Editing a nanobody against a Gloeocapsopsis protein

The target is a zinc/iron-chelating domain-containing protein from Gloeocapsopsis.

Target sequence: MATWHCVKQCGACCNLDPADRPDIEDYLSPAELELYFSMVGENGWCINYDRVTRECRIYPDRPRFCRVEPAIFQEMYSIFPEELNDFAIECCQQQISGVYGDRSLEMLRFEQATKD

Starting nanobody, numbered sequentially along the chain: QVQLVESGGGPVEAGGSLRLSCAASGRTFLVMPVAWFRQAPGKEREFLSVLSRKGRLLSIADSVKGRFTMSRDPAKITVYLQMNGLKPEDTAVYYCAAARPMTSRNVYDLSGYSDWGQGTQVTVSS

Folding the sequences together gives this model.
């Protein structure tokens, strides 16, 4: 059984391109939407994403919508804590696929890291 | 993981109507955007329409605008495609598909959808 982990130097979740998320307002409050759009940088990449290190510069202080946590997912997506692991894996796979492709090194690294 | 099952396809005469259903297993469907696609023989799978988790129309293909209407049942994990004014060129296998929320995707592209049904055949005779 796979176990979700945030894979360092992946970066997929830092691609915030609004064109890819036409339904974003269904998941975020007005204040969170304002914050989200303020974070969108060049080519959709978050202004806090360091392309050299491939890490988020504010990782410990990420906004709610950037964190995989039981209470947050329950509030945002109505996901029970026992569903979080599989849901988070699937969301990350879809995000990595959209940003890097199904056969990307990022996908291989994610899948290897979640196997244990 | 969501299992999707389409139904309601079949033969219909030109000018007729059909209502397709997409039933899902698993409550995560309730938080997912859902789309309909179709694939005619020998052609690529074609985007038709997509609704948000709340049933708001996000997009609809020009070829079916005014004739096809999507809806979601908020009480059930089911999405519908009402097809009116059917033409022989609407003959295809119709697929429903669901996407994970807040992910990077192109809603018009097959790669934007993580879960697919098996399809239901619609055949429009002259």
């Amino acid at each position: 059984m796979a176990t979700w982990h945030c894979v360092k130097q992946c970066g997929a979740c830092c691609n915030l391109d609004p064109a890819d998320r036409p339904d974003i307002e269904d998941y975020l409050s007005p204040a969170e939407l304002e914050l989200y759009f303020s974070m969108v940088g060049e080519n959709g990449w978050c202004i806090n994403y360091d392309r050299v290190t491939r890490e988020c510069r504010i990782y410990p202080d990420r906004p709610r919508f950037c964190r995989v946590e039981p209470a947050i997912f329950q509030e945002m997506y109505s996901i029970f804590p026992e569903e979080l692991n599989d849901f988070a894996i699937e969301c990350c796979q879809q995000q990595i696929s959209g940003v890097y492709g199904d056969r990307s090194l990022e996908m291989l690294r994610f899948e290897q890291a979640t196997k244990d | 993981q969501v299992q999707l099952v389409e139904s309601g396809g079949g033969p219909v005469e030109a000018g007729g109507s059909l209502r397709l259903s997409c039933a899902a297993s698993g409550r995560t469907f309730l938080v997912m955007p859902v789309a309909w696609f179709r694939q005619a023989p020998g052609k690529e799978r074609e985007f038709l329409s997509v609704l948000s988790r709340k049933g708001r129309l996000l997009s609809i293909a020009d070829s079916v605008k005014g004739r096809f209407t999507m809806s979601r049942d908020p009480a059930k994990i089911t999405v519908y495609l009402q097809m009116n004014g059917l033409k022989p060129e609407d003959t295809a296998v119709y697929y429903c598909a669901a996407a994970r929320p807040m992910t990077s995707r192109n809603v018009y592209d097959l790669s934007g959808y993580s879960d697919w049904g098996q399809g239901t055949q619609v055949t429009v005779s002259s």

All structures and effects on binding described here are computed predictions, not laboratory measurements.

1. Would p.Val31Leu + p.Ser111Lys hurt the binder's grip on the target? Yes, predicted binding weakens greatly. In the starting design, Val31 of CDR1 rests against target Tyr77 and hydrogen-bonds through its backbone to target Tyr27, while the backbone of Ser111 in CDR3 bonds to target Gln94. The variant has no reliable pose. Leucine may be too bulky, or lysine too long, but the effects cannot be separated. The starting design remains the reference, the best design so far.

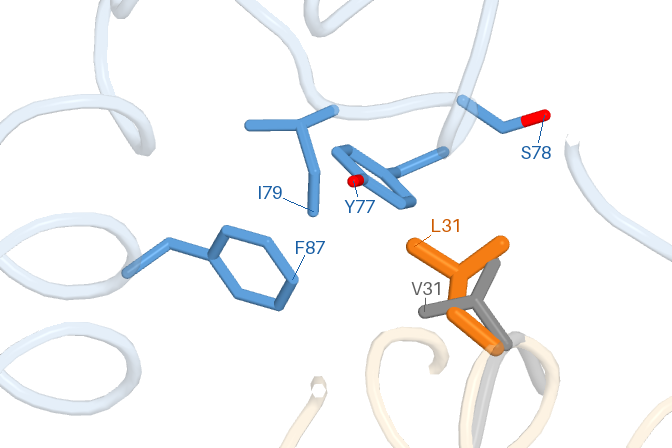
The p.Val31Leu edit laid onto the earlier design's pose, with the old side chain gray, the new one orange, and target Tyr77, Ser78, Ile79 and Phe87 blue. Only one of the repeated predictions is pictured each time, with dashes for its possible hydrogen bonds; some don't hold up in repeat predictions, and the text doesn't count them.

2. Tighter or looser binding after p.Arg53Lys + p.Ser104Gly? Much looser, by prediction. Arg53 of CDR2 lies against target Asp26 and Tyr27, and the backbone of Ser104 in CDR3 bonds to target Gln95. After the edits, the binder cannot be placed with confidence. Lysine keeps the charge but lacks arginine's flat guanidinium group, and glycine makes a loop more flexible. Either could matter, and neither is kept.

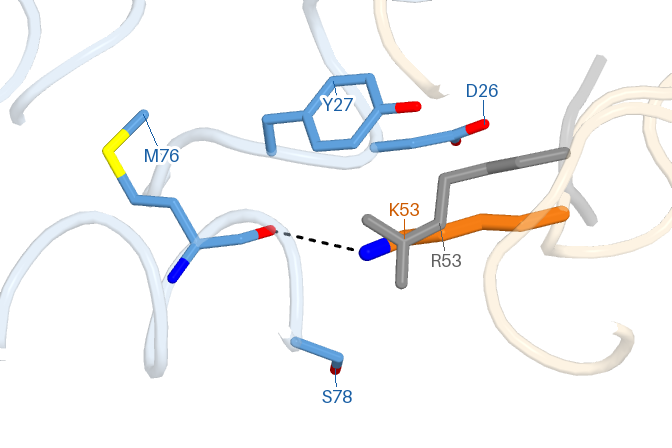
The p.Arg53Lys edit with target Asp26, Tyr27, Met76 and Ser78.

3. Consider p.Thr103Val. Does it raise, lower or preserve binding? It lowers predicted binding and is dropped. At this CDR3 position, valine touches the same helical target residues as threonine: Cys91, Gln94 and Gln95. Elsewhere, binder Thr28 loses contact with target Phe87. The two side chains have nearly the same shape, so threonine's hydroxyl probably suits the polar glutamines better than a methyl group does.

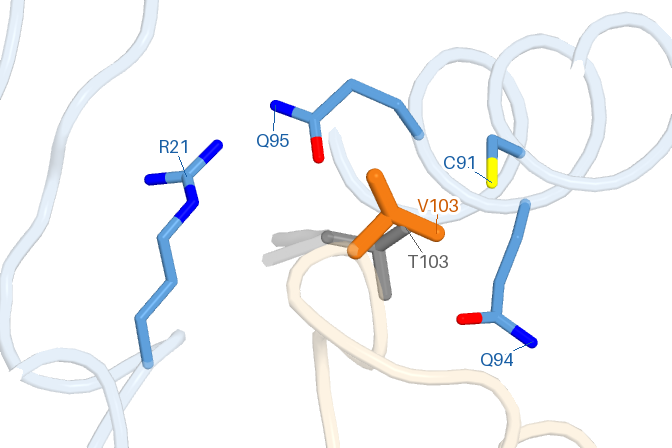
The p.Thr103Val edit with target Arg21, Cys91, Gln94 and Gln95.

4. Does p.Pro33Lys + p.Thr103Gln help, hurt or make no difference? It hurts modelled binding. Pro33 of CDR1 only grazes target Asp23 and Tyr27, whereas lysine forms a salt bridge with Asp23. Binder Gln103 bonds to target Glu90 and Gln94 and reaches Phe87, but leaves Cys91 and Gln95. Binder Arg105 gains target Gln95, while binder Arg27 loses its hold on target Ser78, Phe80 and Glu83. The losses seem to outweigh the new polar contacts, and the reference stands.

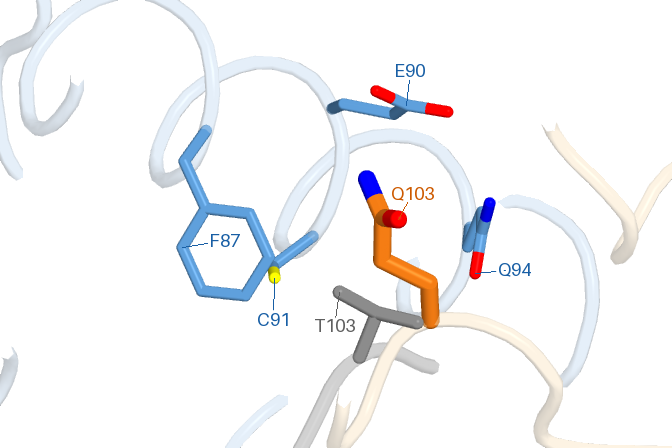
The p.Thr103Gln edit, with the old binder laid onto the new pose, beside target Phe87, Glu90, Cys91 and Gln94.

5. Does p.Arg53Asn + p.Tyr113Val bring stronger binding than the reference has? No, computed binding weakens sharply, and no trustworthy pose emerges. Asparagine removes the reach and positive charge that binder Arg53 offers target Asp26 and Tyr27. Tyr113 of CDR3 only brushes target Gln94, though its ring might support the loop's shape. Neither edit can be blamed alone, and both are discarded.

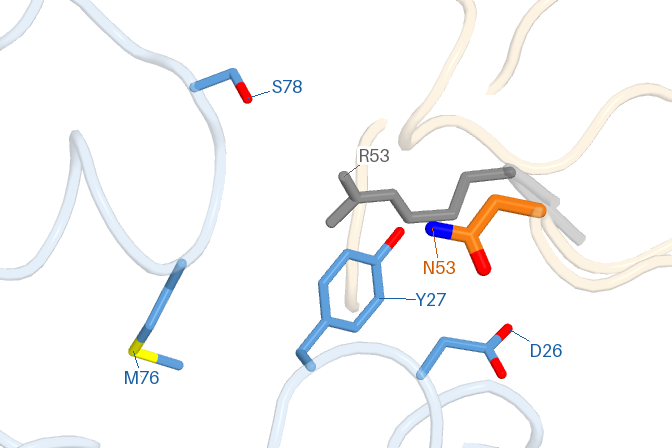
The p.Arg53Asn edit with target Asp26, Tyr27, Met76 and Ser78.

6. For p.Lys54His, in which direction does binding move, if at all? Steeply downward in the prediction. Lys54 of CDR2 leans on target Asp26, and this single edit leaves the binder without a dependable placement. Histidine is shorter, stiffer and mostly uncharged at neutral pH, so it plausibly makes a poor partner for the target's acidic stretch of Asp23, Glu25 and Asp26. Lysine stays.

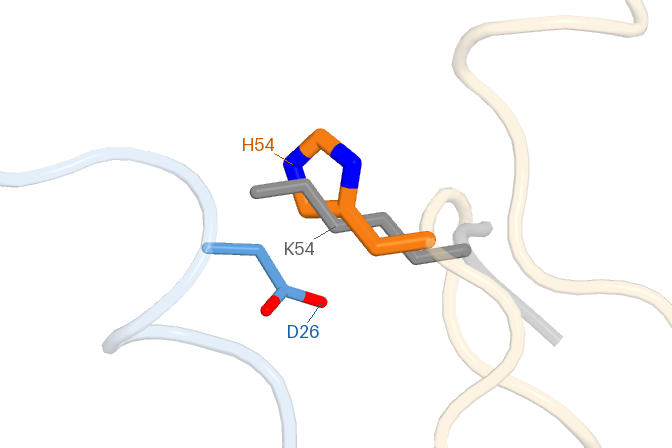
The p.Lys54His edit with target Asp26.

7. Would p.Pro33Ile + p.Arg105Ile hurt the binder's grip? No, it is predicted to improve it. Binder Ile33 settles against target Asp23, which proline hardly reaches. In CDR3, position 105 trades its salt bridge with that aspartate for a backbone-to-backbone hydrogen bond with target Asp20. Binder Met102 gains a backbone bond to target Asp23, and binder Arg100 and Thr103 gain bonds to target Gln94, although binder Leu58 lets go of Asp23 and Ser111 of Gln94. CDR3 appears to seat better, though either edit could be responsible. This variant becomes the reference.

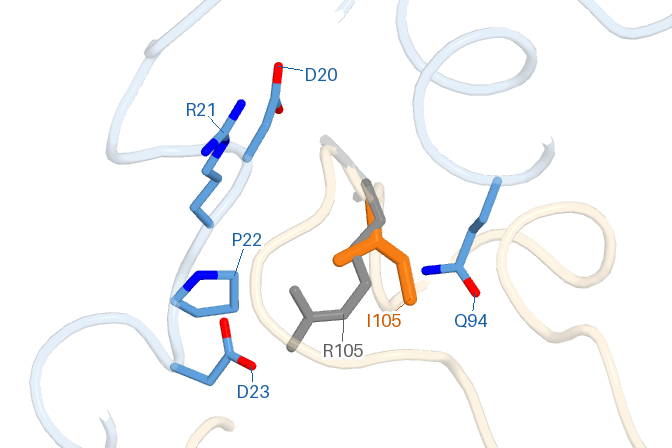
The p.Arg105Ile edit with target Asp20, Arg21, Pro22, Asp23 and Gln94.

8. Tighter or looser binding after p.Arg100Pro? Tighter, as modelled. Arg100 of CDR3 lies along target Phe87, Glu90, Cys91 and Gln94, with a salt bridge to Glu90 and a backbone bond to Gln94. Proline keeps only the packing against Glu90, Cys91 and Gln94. Binder Ser104 replaces Thr103 as a hydrogen-bond partner of target Gln94, and binder Arg27 and Thr28 gain packing against target Glu83 and Ile79, respectively. A stiffer loop may be worth more here than the salt bridge. Pro100 joins the reference.

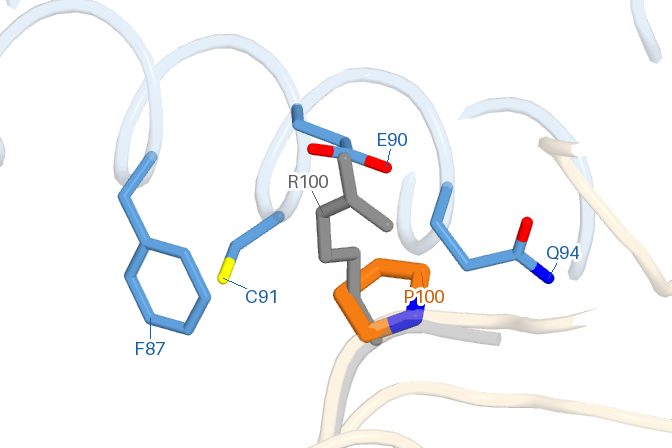
The p.Arg100Pro edit with target Phe87, Glu90, Cys91 and Gln94.

9. Consider p.Arg53Tyr. Does it raise, lower or preserve binding? It roughly preserves predicted binding. Like arginine, the binder's new tyrosine bonds to the backbone of target Asp26 and touches Tyr27, and it adds packing against Asp26. Positive charge thus seems dispensable here. A large, flat hydrogen-bond donor may be what counts, which would fit the lysine and asparagine variants, although each of those carries a second edit. The reference keeps Arg53.

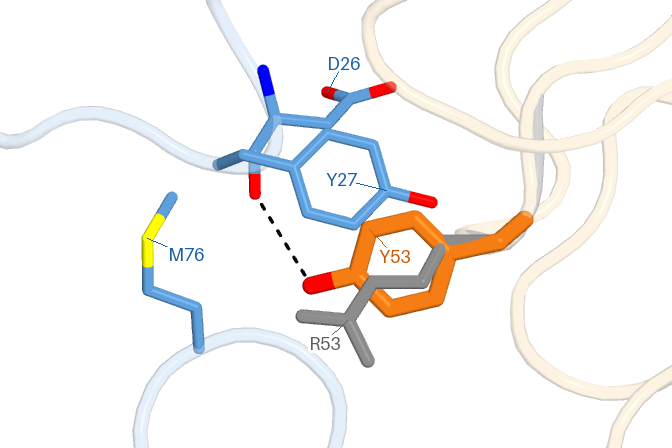
The p.Arg53Tyr edit with target Asp26, Tyr27 and Met76.

10. Is p.Val31Ala + p.Leu58Asp helpful, harmful or neutral? Helpful to computed binding. Binder Ala31 keeps valine's backbone bond to target Tyr27 and its contact with Phe87, but no longer touches Tyr77. In CDR2, Asp58 gives up leucine's contact with target Pro22 and finds no lasting partner. Binder Arg53 now bonds to the backbone of target Tyr77 and uses its own backbone to hold Asp26. Binder Arg56 loses its salt bridge to target Asp26, and binder Ser104 a bond to target Gln95. The small alanine may make room for Arg53, but neither edit is tested alone. Both enter the reference.

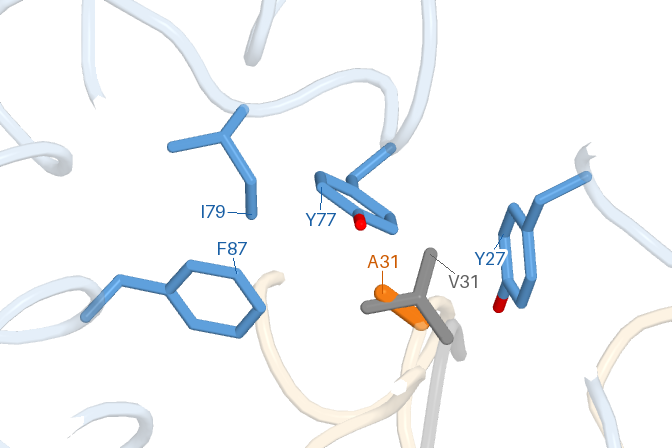
The p.Val31Ala edit with target Tyr27, Tyr77, Ile79 and Phe87.

11. Does p.Met102Leu give stronger binding than the reference? No, expected binding is about equal. Met102 of CDR3 nestles among target Ile24, Tyr27, Leu28 and Tyr77. The shorter, branched leucine reaches only Ile24 and Tyr27 but retains the backbone bond to target Asp23. New bonds from binder Arg53 to the backbone of target Met76, and from binder Ser104 to target Gln95, may offset the loss. Methionine stays.

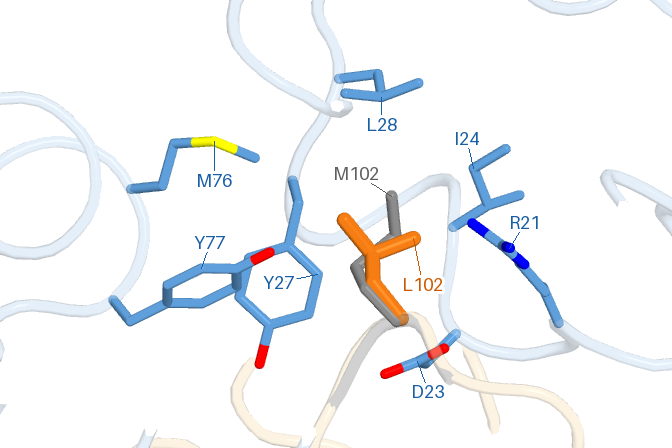
The p.Met102Leu edit with target Asp23, Ile24, Tyr27, Leu28 and Tyr77.

12. For p.Asp115Gly, which way does binding shift, if either? There is no real shift in the prediction. Asp115 of CDR3 sits near target Glu90, another negative charge. Glycine removes that pairing and makes no persistent contact, while binder Arg53 again gains the backbone of target Met76. The repulsion is probably mild, perhaps screened by water. The reference is unchanged.

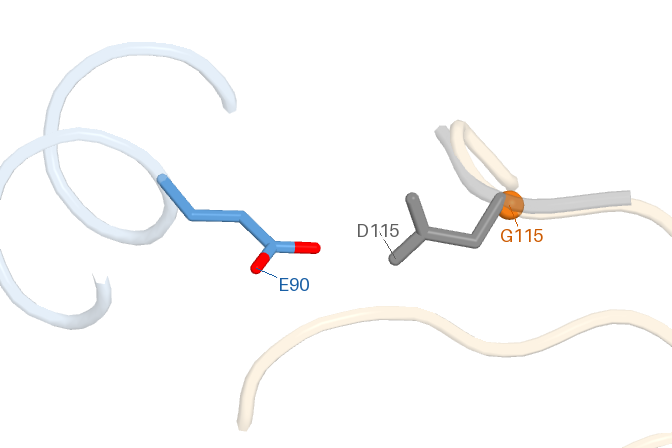
The p.Asp115Gly edit with target Glu90.

13. Would p.Ser52Thr + p.Ile105Gln hurt the binder's grip? Yes, binding is expected to weaken. In CDR2, Thr52 keeps serine's hydrogen bond to target Asp26 and adds contact with Asp23. Binder Gln105 keeps the backbone bond to target Asp20 but loses the packing that isoleucine has against Pro22 in the reference. A polar amide may suit that nonpolar ring less well, though threonine's extra methyl could also contribute. Neither edit is kept.

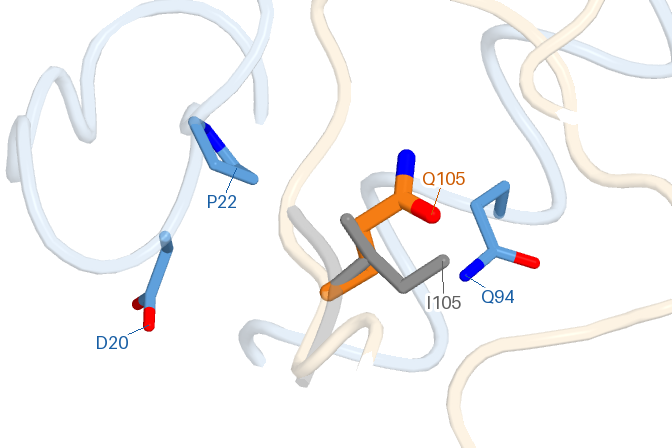
The p.Ile105Gln edit with target Asp20, Pro22 and Gln94.

14. Tighter or looser binding after p.Met102Gly? Neither, really, according to the prediction. Glycine forfeits all of methionine's packing against target Ile24, Tyr27, Leu28 and Tyr77, but its backbone bonds to target Arg21 as well as Asp23. Binder Arg53, Leu57 and Ser104 gain contacts with target Met76, Asp23 and Gln95, respectively. Together with the leucine result, this suggests that the backbone matters more here than the side chain. Met102 remains in the reference.

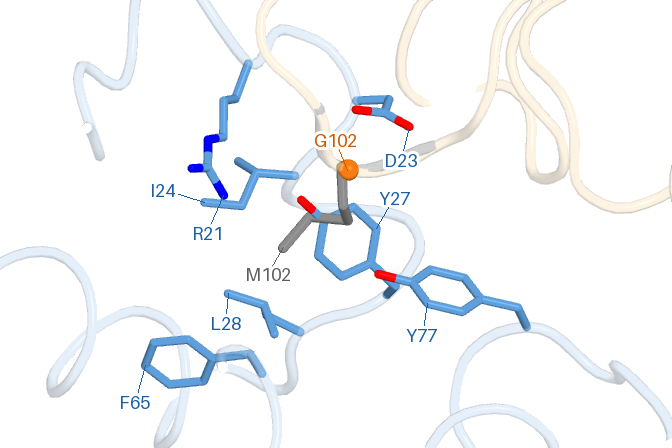
The p.Met102Gly edit with target Arg21, Asp23, Ile24, Tyr27, Leu28 and Tyr77.

15. Consider p.Ser114Asn. Does it raise, lower or preserve binding? It leaves modelled binding much the same. Ser114 of CDR3 hydrogen-bonds to target Glu90, whereas asparagine merely skims target Gln94. The lost bond seems to contribute little, perhaps because water can replace it. Serine is retained.

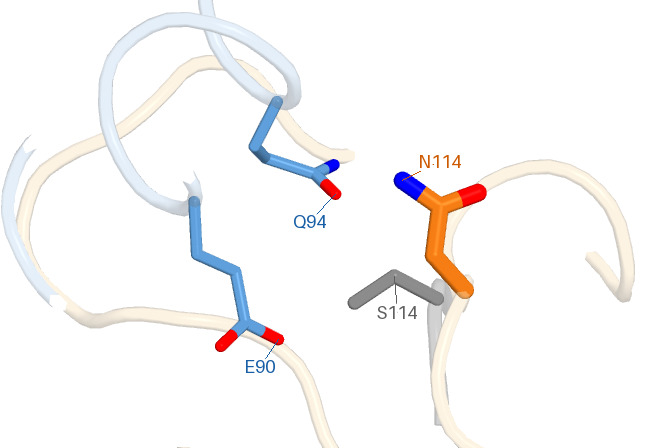
The p.Ser114Asn edit with target Glu90 and Gln94.

16. Does p.Thr103Gly + p.Val107Leu help, hurt or make no difference? It hurts predicted binding. Binder Thr103 fits against target Cys91, Gln94 and Gln95, while glycine makes only glancing contacts. Leu107, also in CDR3, meets target Pro22 more fully than valine does. That gain apparently cannot repay the lost packing on the helix, although the edits are not separated. The reference stands.

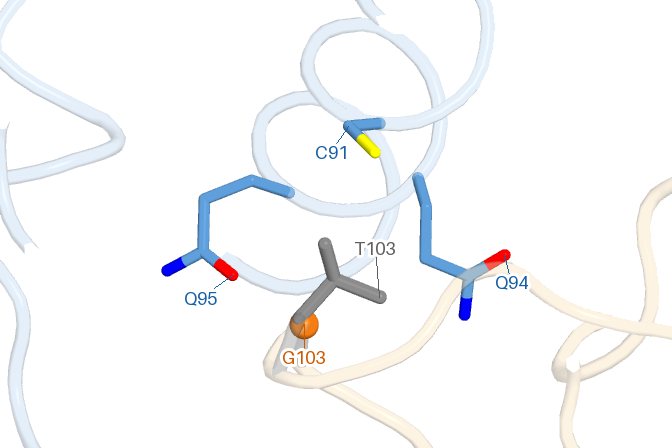
The p.Thr103Gly edit with target Cys91, Gln94 and Gln95.

The best design overall is variant 10, which carries p.Val31Ala + p.Pro33Ile + p.Leu58Asp + p.Arg100Pro + p.Arg105Ile. It is predicted to bind far better than the starting design, with a confidently modelled interface.

Final sequence: QVQLVESGGGPVEAGGSLRLSCAASGRTFLAMIVAWFRQAPGKEREFLSVLSRKGRLDSIADSVKGRFTMSRDPAKITVYLQMNGLKPEDTAVYYCAAAPPMTSINVYDLSGYSDWGQGTQVTVSS

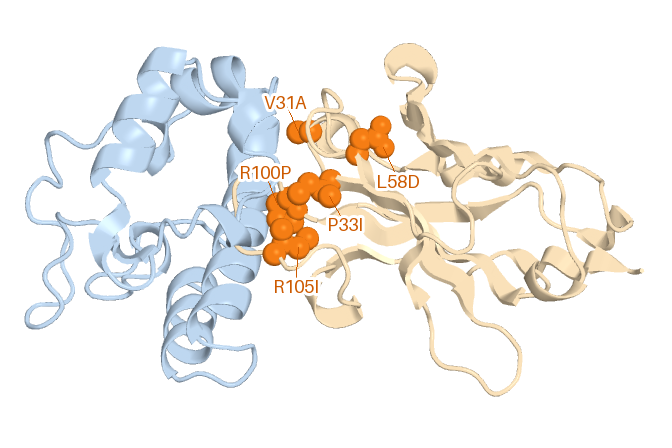
The whole final complex, with the target pale blue, the binder pale orange, and side chains that differ from the start as orange spheres.

The predictions favor a binder that spans the target's acidic stretch and adjoining tyrosine from Asp20 to Tyr27, its Tyr77 to Glu83 region, and its helix from Phe87 to Gln95. Facing target Asp26, they favor lysine over histidine at binder position 54 and a large, flat hydrogen-bond donor, arginine or tyrosine, at 53, with Ser52 and Arg56 alongside. Against the helix, they favor rigid proline at binder position 100 and small, polar threonine at 103. Binder Arg27, Thr28 and Pro101 also carry modelled contacts, though no variant tests them.

On the evidence of paired edits, the predictions also favor nonpolar isoleucines at binder positions 33 and 105, near target Asp23 and Pro22, and a small alanine at 31 together with aspartate at 58. Binder positions 102, 114 and 115 tolerate the edits tried. The clearest things to avoid are histidine at 54 and valine at 103. Less certainly, the predictions disfavor glutamine or glycine at 103, added bulk at 31, lysine or asparagine at 53, and glutamine at 105. Although the target surface is acidic, an extra salt bridge does not guarantee better predicted binding, and loop fit and backbone hydrogen bonds appear to count for more.